The binder covers a patch where a loop rich in glycine and cysteine lies beside a few short strands. The loop offers exposed backbone for hydrogen bonding, while the strands mix hydrophobic and basic side chains. This surface belongs to the 2Fe-2S ferredoxin-type domain of aldehyde oxidoreductase from Megalodesulfovibrio gigas, and the binder is an antibody Fv.

Target sequence: IQKVITVNGIEQNLFVDAEALLSDVLRQQLGLTGVKVGCEQGQCGACSVILDGKVVRACVTKMKRVADGAQITTIEGV

Starting design: VH: QITLKESGPTLVKPTQTLTLTCTFSGFSPSAKRTIDSWIRQPPGKALEWLALILGDIASQNNPSLKSRLTVTKDTSKNQVVLTMTNMDPVDTATYYCARGDDRDGRLYWGQGTLVTVSS VL: DIQMTQSPSSLSTSVGDRVTITCRASQGIDRNLAWYQQKPGKAPKLLIYEASNLASGVASRFSGSGSGTDFTFTISSLQPEDVATYFCQQYLEMLLTFGQGTKLEIK

Predicted complex (target, then binder):
Amino acid sequence: IQKVITVNGIEQNLFVDAEALLSDVLRQQLGLTGVKVGCEQGQCGACSVILDGKVVRACVTKMKRVADGAQITTIEGV
Amino acid sequence: QITLKESGPTLVKPTQTLTLTCTFSGFSPSAKRTIDSWIRQPPGKALEWLALILGDIASQNNPSLKSRLTVTKDTSKNQVVLTMTNMDPVDTATYYCARGDDRDGRLYWGQGTLVTVSS
Amino acid sequence: DIQMTQSPSSLSTSVGDRVTITCRASQGIDRNLAWYQQKPGKAPKLLIYEASNLASGVASRFSGSGSGTDFTFTISSLQPEDVATYFCQQYLEMLLTFGQGTKLEIK
Repeated sequence: IQKVITVNGIEQNLFVDAEALLSDVLRQQLGLTGVKVGCEQGQCGACSVILDGKVVRACVTKMKRVADGAQITTIEGV
Repeated sequence: QITLKESGPTLVKPTQTLTLTCTFSGFSPSAKRTIDSWIRQPPGKALEWLALILGDIASQNNPSLKSRLTVTKDTSKNQVVLTMTNMDPVDTATYYCARGDDRDGRLYWGQGTLVTVSS
Repeated sequence: DIQMTQSPSSLSTSVGDRVTITCRASQGIDRNLAWYQQKPGKAPKLLIYEASNLASGVASRFSGSGSGTDFTFTISSLQPEDVATYFCQQYLEMLLTFGQGTKLEIK
């Protein structure tokens, strides 16, 4: 699917699998390796980002749940 | 090795402001990827999440409690502080702090502190 | 936010019996659901994560299933040490929400 999102203030036009994890997209397609996947149980903060003003775990967030026009801030953009 | 300890008053009068401190031990001093949370449990009732802070950069409060809550973090003291204004007897609960740590993926809980709101 | 509705609120059964507890989310949470055990005066203990994965050191009589909005927690054969309150927790969103709990007793 196509997604247009803004990451750290920079608009990105992406083609992604709807089931892809946001953490994988940020790390692999955008090179934002400050987003880490460090836990098995979903309770750590390593993969956390700010999505539309709300803290979410990128490692459990599927791209189908990320709206077009979404605003994302990672540790690199703080 | 890894511990969290809540400290603060155990008795608060209605309308007063509650301040609770959570002190962390056994975590990396440079951990910027922690999620630190405050959670409460009224006697005999469900746990209720109150607030979180991501590192020292972003916080999010339970919207049902709106502006009553402030969470701040002092990394030099390894502490997270909850401030809750306008306390009411319905706010009587055991208050826990918790930390999600990126080293092992676990959520660590403090032992909890009972705060009673009564005149 | 995501509300968790748990049933039953209490359960009294016999050692060796199968125990089933259910949890319903107000919106889809995929498999981002955990089950906890809490004994009086203690912090919660994680039993199940990702709806069905057994946490390290947890007895195999505990299990979980489900995805989306409907989830089930099972104790295959109740033991005396299983007397506790059990509750579910969603973690799709960082505003964590919990089921109201099921108090389990042995009659």

Every structure and binding effect here is computed, not measured. Numbering runs sequentially along each chain rather than following an antibody scheme. Each candidate is built on the best design so far, the incumbent, and compared with it.

## Candidate 1

Heavy-chain Arg33Lys + Gly105Gln replaces an arginine hydrogen-bonded to the backbone of target Gly34 and Ala46, and a glycine grazing target Cys39, Gln41 and Cys44. Predicted affinity stays about level with the incumbent, which is kept. Neither new side chain can be placed reliably, so contacts offer no explanation.

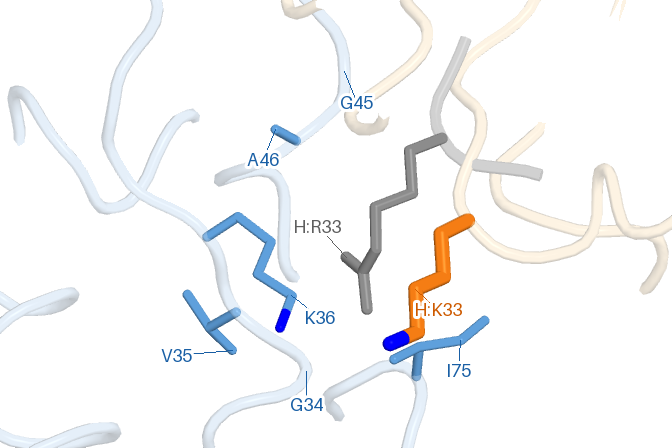
Heavy-chain Arg33Lys, with the old side chain gray, the new one orange, and target residues including Gly34 and Ala46 blue. In every panel, a dashed line is a polar contact in that particular model; the discussion ignores those that don't recur across predictions.

## Candidate 2

Heavy-chain Gly105Leu + light-chain Leu96Lys changes that glycine and a leucine brushing target Gln43 and Arg57. With both in the sequence, computed affinity is essentially unchanged, and neither is kept. Leu105 rests against target Gly38, Cys39 and Cys44, and Lys96 against target Gln43. Losing the salt bridge from light-chain Asp30 to target Arg65 may offset this packing.

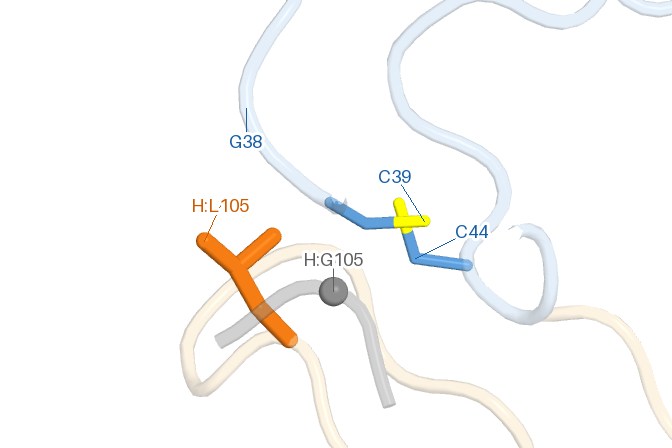
Heavy-chain Gly105Leu with target Gly38, Cys39 and Cys44.

## Candidate 3

Heavy-chain Gly105Ser + light-chain Asn32Gln + Glu93Asp alters the glycine again, an asparagine against target Val60 and a glutamate skimming target Arg57. Engagement is predicted to be preserved, and the incumbent stays. Ser105 hydrogen-bonds to the backbone of target Gly38 and the other two keep their contacts, but the same salt bridge disappears, perhaps cancelling the gain.

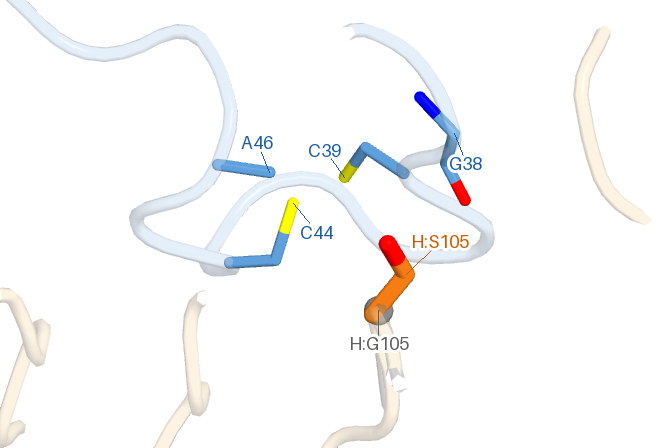
Heavy-chain Gly105Ser near target Gly38 and Cys39, with the old binder overlaid on the new pose.

## Candidate 4

Heavy-chain Arg33Lys + Gln60Asn + Asp104Leu + Gly105Gln extends the first pair to a glutamine bonded to the backbone of target Val55 and an aspartate with no stable contact. The prediction is favorable, and this becomes the incumbent.

Lys33, Asn60 and Gln105 hydrogen-bond to the target backbone at Ala46, Val55 and Gly38 respectively. The shorter Asn60 also packs against that valine, while Leu104 finds no partner. Since the first pair alone is neutral, the added substitutions probably matter, possibly through a snugger fit on the strand.

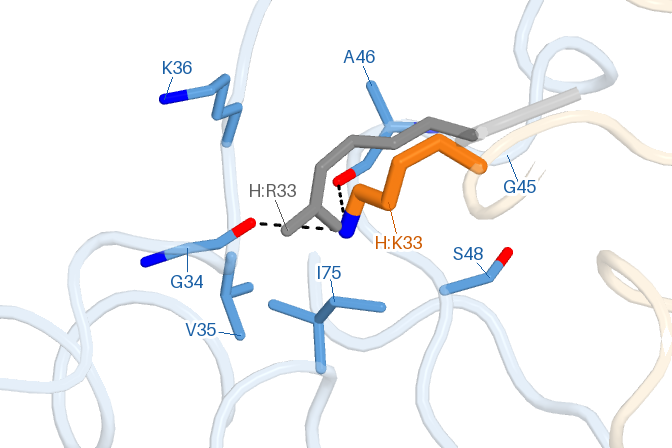
Heavy-chain Arg33Lys with target Gly34, Ala46 and Ser48.

## Candidate 5

Heavy-chain Gly100Thr + light-chain Asn32Ile replaces a glycine grazing target Gln43 and Cys44, and an asparagine now hydrogen-bonded to target Arg57. Affinity is expected to fall sharply, and the pair is dropped. No reliable pose emerges. Isoleucine's side chain cannot supply that hydrogen bond, but neither substitution is tested alone.

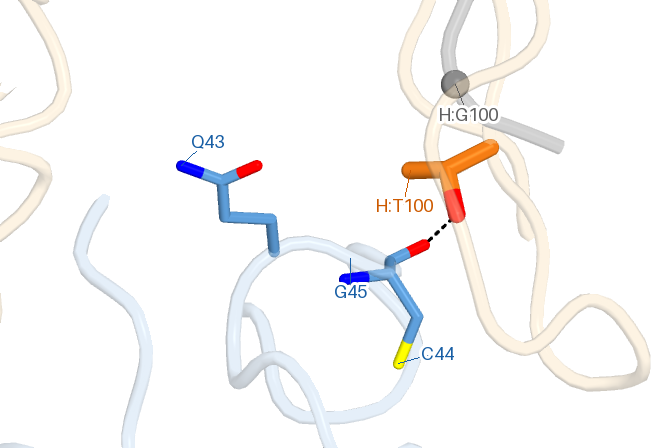
Heavy-chain Gly100Thr with target Gln43, Cys44 and Gly45.

## Candidate 6

Heavy-chain Lys32Met + Leu52Tyr + Gln105Tyr + Leu107Ser changes residues touching target Ile75, Val55, Gly38 and Gln41 respectively. The calculations disfavor complex formation, so the incumbent holds. Tyr105 lies along the target's cysteine-rich loop and Ser107 adds a hydrogen bond to target Gln41. Losses may outweigh this: Met32 leaves target Ile75, and heavy-chain Leu54 leaves target Ser48 and Val55.

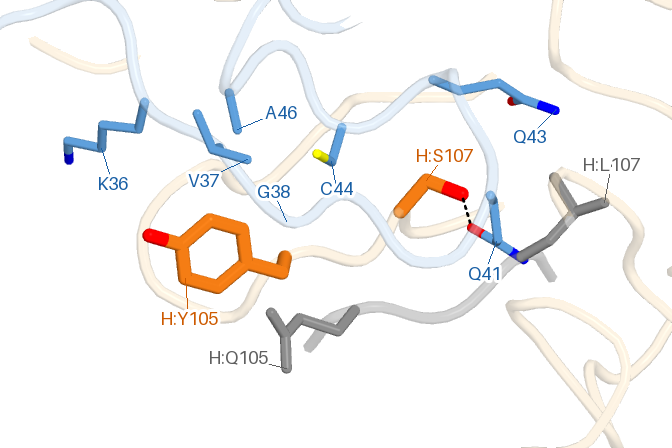
Heavy-chain Gln105Tyr + Leu107Ser with target Gly38, Gln41 and Ala46.

## Candidate 7

Heavy-chain Ser59Gln + Gly100Ser enlarges two residues in faint contact with the target, at Gly53 to Val55 and at Gln43 and Cys44. The variant's predicted affinity sinks far below the incumbent's, and it is discarded. Without a dependable pose, the cause remains unclear.

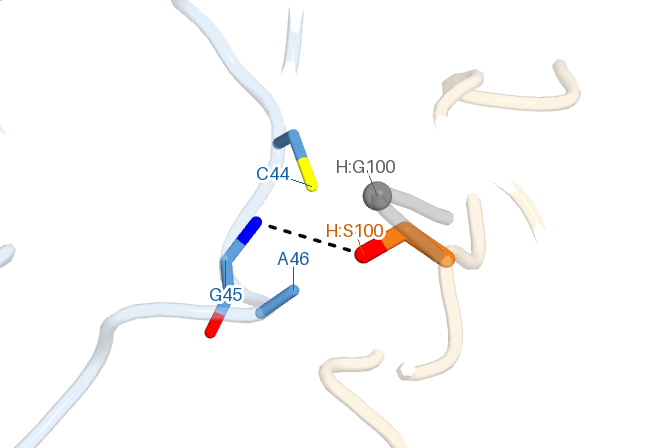
Heavy-chain Gly100Ser near target Cys44, Gly45 and Ala46, with the old binder overlaid on the new pose.

## Candidate 8

Heavy-chain Lys33Gln + Ile35Leu + Gly100Trp + Asp102Ile reworks residues facing target Gln43 to Ala46. Once these are in, modelled affinity is lower, so none is kept. Trp100 spreads across the loop, Leu35 and Ile102 meet target Gly45, and Gln33 meets target Ile75. This packing may not repay the lost hydrogen bonds to the backbone of target Ala46 and Cys44.

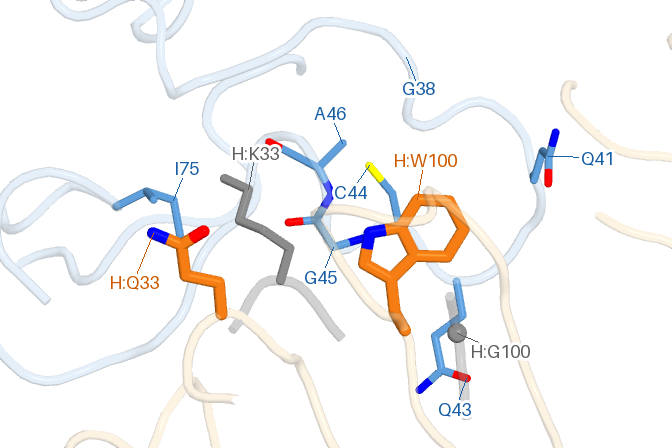
Heavy-chain Lys33Gln + Gly100Trp with target Gln41, Cys44, Ala46 and Ile75.

## Candidate 9

Next comes heavy-chain Asn60Met + Arg106Tyr + light-chain Tyr91Asn. The asparagine bonds to target Val55, the arginine brushes target Gln41, and the tyrosine covers target Gly42, Gln43 and Arg57. If the binder takes these on, engagement is predicted to be severely impaired, so the incumbent stays. The pose is uncertain, though removing both a hydrogen-bonding amide and a well-packed ring is plausibly costly.

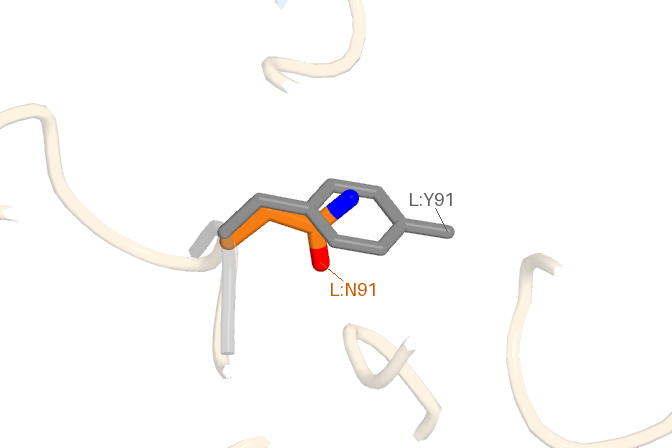
Light-chain Tyr91Asn, with the old binder overlaid on the new pose and no target residue near enough to draw.

## Candidate 10

Heavy-chain Ser30Asn + Gly100Thr + light-chain Leu96Pro replaces a serine with no lasting contact and two residues grazing target Gln43. The forecast is slightly favorable, giving a new incumbent. None of the new residues touches the target steadily, but the pose shifts and heavy-chain Leu104 reaches target Gly45 and Ala46, suggesting an indirect benefit. Thr100, also present in candidate 5, is tolerated in this setting.

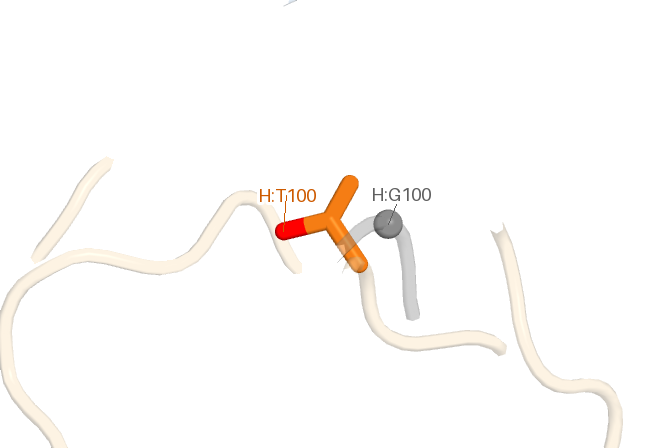
Heavy-chain Gly100Thr, with the old binder overlaid on the new pose and no target residue within drawing range.

## Candidate 11

Heavy-chain Gly55Asn + light-chain Arg31Asn changes a glycine skimming target Val78 and an arginine without a steady partner. Affinity is predicted to increase slightly, and both carry forward. Their own contacts hardly change, so the effect may be indirect: heavy-chain Lys33 now bonds to the backbone of target Ala46 and Ser48.

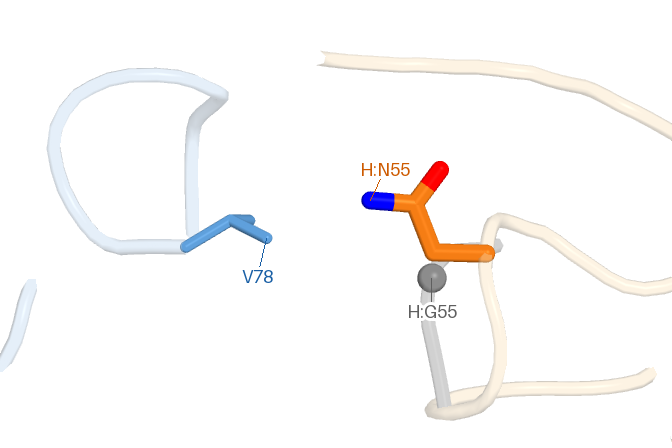
Heavy-chain Gly55Asn with target Val78.

## Candidate 12

Heavy-chain Arg103Ile + light-chain Tyr91Trp replaces an arginine brushing target Ala46 and a tyrosine against target Arg57. The calculations favor complex formation, and this candidate takes over.

Trp91 keeps the contacts with target Arg57, packs against target Gln43 and hydrogen-bonds to the backbone of target Gly42. An indole seems suited here, combining a broad face with a hydrogen-bond donor. Ile103 has no stable contact but may share the credit.

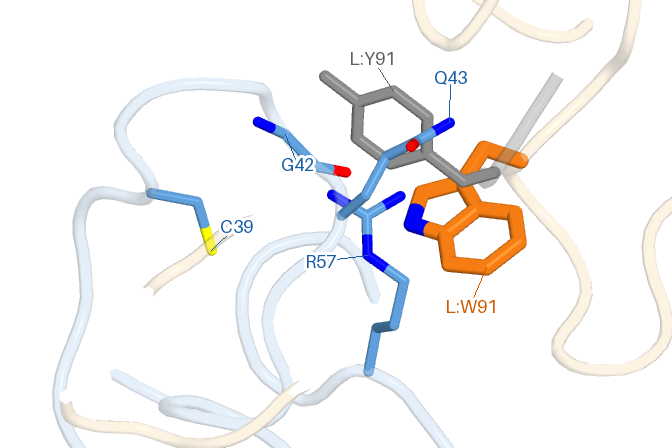
Light-chain Tyr91Trp with target Gly42, Gln43 and Arg57.

## Candidate 13

In heavy-chain Lys33Ala + Thr100Ser + Gln105Leu, the outgoing lysine bonds to the target backbone at Gly34, Ala46 and Ser48, the threonine bonds to target Gln43, and the glutamine touches target Cys39 and Cys44. Predicted affinity stays level with the incumbent, which remains. Ala33 keeps only its packing against target Ile75. New hydrogen bonds from Ser100 to target Cys44 and from the Leu105 backbone to target Glu40 may compensate.

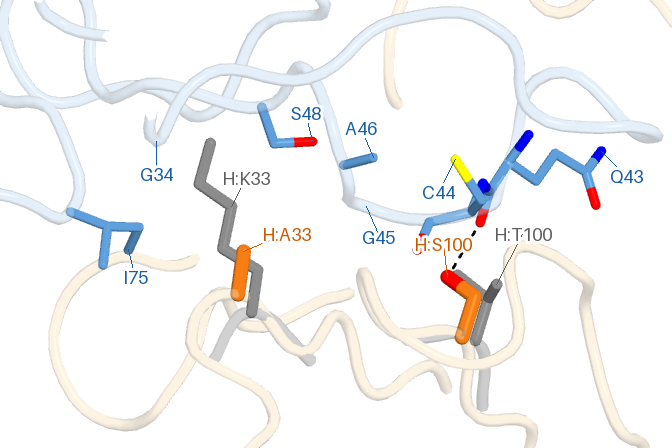
Heavy-chain Lys33Ala + Thr100Ser with target Gln43, Cys44 and Ile75.

## Candidate 14

Heavy-chain Lys33Val + Gln105Glu + light-chain Trp91Tyr + Met94Glu changes the same lysine and glutamine, the tryptophan at target Gly42, and a methionine spanning target Val55 to Arg57. With these in place, computed affinity is slightly lower, and they are dropped. Glu94 trades packing for a salt bridge with target Lys54. Val33 and Tyr91 lose side-chain hydrogen bonds, and Glu105 sits near target Glu40, where repulsion may contribute.

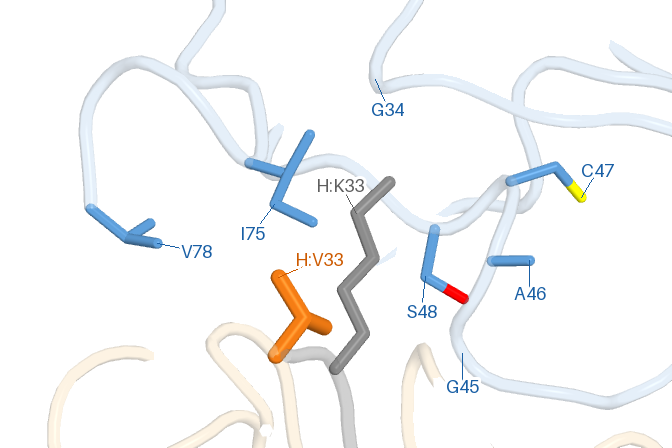
Heavy-chain Lys33Val with target Gly45, Ala46 and Ile75.

## Candidate 15

Light-chain Ala55Val + Trp91Tyr alters an alanine grazing target Gln41 and the tryptophan bonded to target Gly42. Engagement is expected to be preserved, leaving the incumbent in place. Val55 remains peripheral, and Tyr91 loses that bond but covers target Gly42, Gln43 and Arg57. Aromatic packing therefore seems more important than the indole's hydrogen bond.

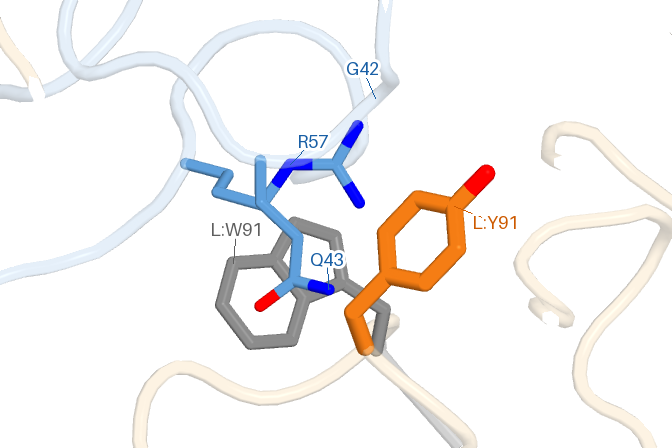
Light-chain Trp91Tyr with target Gly42, Gln43 and Arg57.

## Candidate 16

Heavy-chain Lys33Ala + Asn60Gln + Gln105Leu + light-chain Trp91Tyr revisits three loop-facing residues and the asparagine against target Lys54 and Val55. The predicted effect is unfavorable, and the set is rejected. Gln60 keeps those contacts, and the others behave as in candidates 13 and 15. However, light-chain Asn32 and Met94 both lose hold of target Arg57, which may explain the decline.

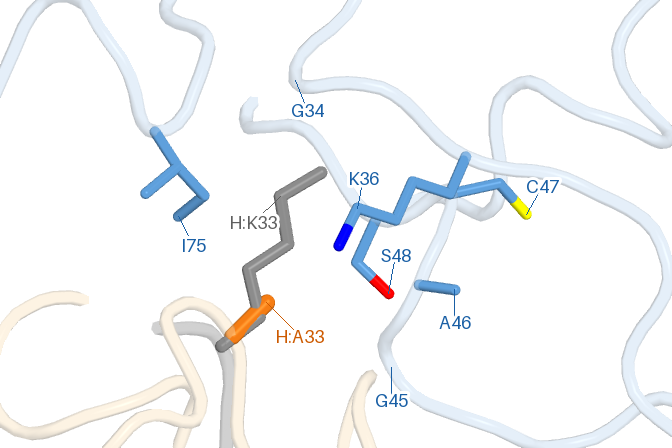
Heavy-chain Lys33Ala with target Gly34, Ala46, Ser48 and Ile75.

## Candidate 17

Heavy-chain Asp102Met + Gln105Tyr + light-chain Tyr49Leu + Met94Pro replaces residues meeting the target at Ala46, the loop cysteines, Glu40 and Gln41, and Val55 to Arg57 respectively. Predicted affinity decreases steeply, and the incumbent stands. Met102 and Tyr105 find packing around target Ala46, but Leu49 loses the bond to target Glu40 and Pro94 scarcely reaches the strand. The pose shifts and heavy-chain Lys33 loses its hydrogen bonds, suggesting that too many anchors go at once.

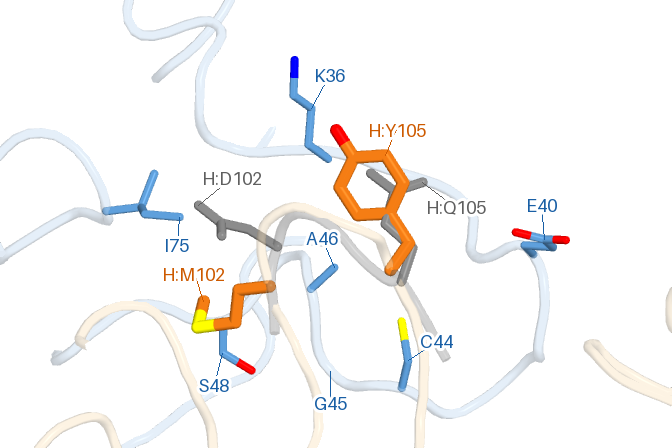
Heavy-chain Asp102Met + Gln105Tyr near target Lys36, Ala46 and Ile75, with the old binder overlaid on the new pose.

## Candidate 18

Heavy-chain Lys33Trp + Thr100Ile replaces residues bonded to the target backbone, the lysine at Gly34, Ala46 and Ser48 and the threonine at Gln43. The calculations are neutral toward complex formation, so neither is adopted. Trp33 keeps the bond to target Ser48 and covers target Thr73 to Ile75 and Val78, while Ile100 meets target Gln43 and Gly45. Added packing plausibly balances the lost bonds.

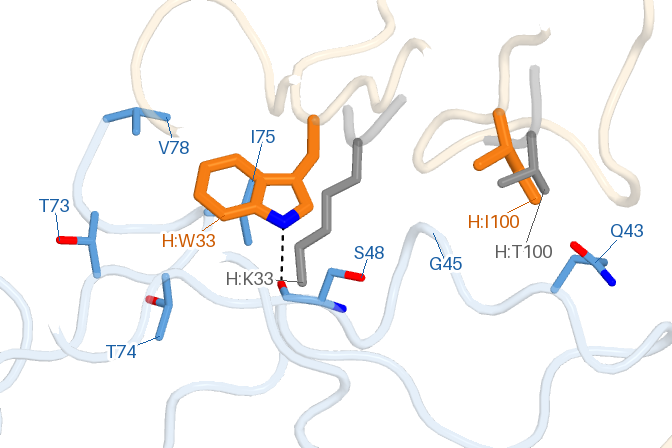
Heavy-chain Lys33Trp + Thr100Ile with target Gln43, Ser48, Ile75 and Val78.

## What the target wants

Candidate 12 is the best overall, predicted to bind far better than the starting design, with a moderately confident interface. It carries heavy-chain Ser30Asn + Arg33Lys + Gly55Asn + Gln60Asn + Gly100Thr + Arg103Ile + Asp104Leu + Gly105Gln and light-chain Arg31Asn + Tyr91Trp + Leu96Pro.

Final design: VH: QITLKESGPTLVKPTQTLTLTCTFSGFSPNAKKTIDSWIRQPPGKALEWLALILNDIASNNNPSLKSRLTVTKDTSKNQVVLTMTNMDPVDTATYYCARTDDILQRLYWGQGTLVTVSS VL: DIQMTQSPSSLSTSVGDRVTITCRASQGIDNNLAWYQQKPGKAPKLLIYEASNLASGVASRFSGSGSGTDFTFTISSLQPEDVATYFCQQWLEMLPTFGQGTKLEIK

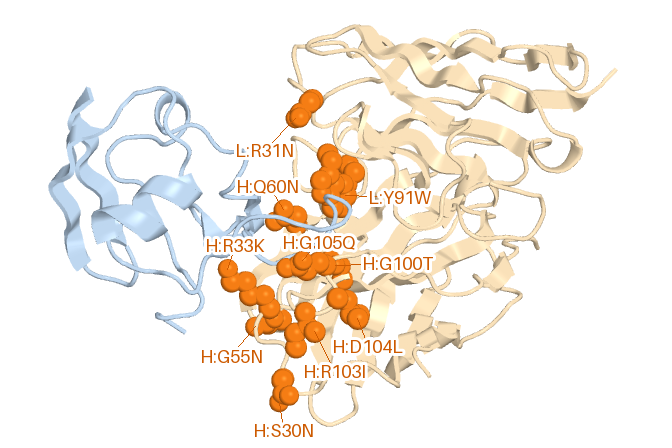
The final complex, with the target pale blue, the binder pale orange and side chains differing from the start as orange spheres.

On the strands, the predictions favor hydrophobic cover around target Ile50 and Val55, supplied by heavy-chain Leu52, Leu54 and Ile57 and light-chain Met94. Short amides complete the fit, with heavy-chain Asn60 bonding to target Val55 and light-chain Asn32 to target Arg57.

Along the loop, they favor aromatic packing and hydrogen bonds to exposed backbone: tryptophan or tyrosine at light-chain 91, light-chain Tyr49 beside target Glu40, and heavy-chain Lys33 and Thr100. Those last two positions, like heavy-chain 105, accept quite different side chains when other contacts appear to compensate.

The predictions disfavor combinations that remove the light-chain aromatics, loosen the hold on target Val55 to Arg57, or put an acid beside target Glu40. Because every candidate changes several residues, these warnings apply more firmly to the combinations than to any single substitution.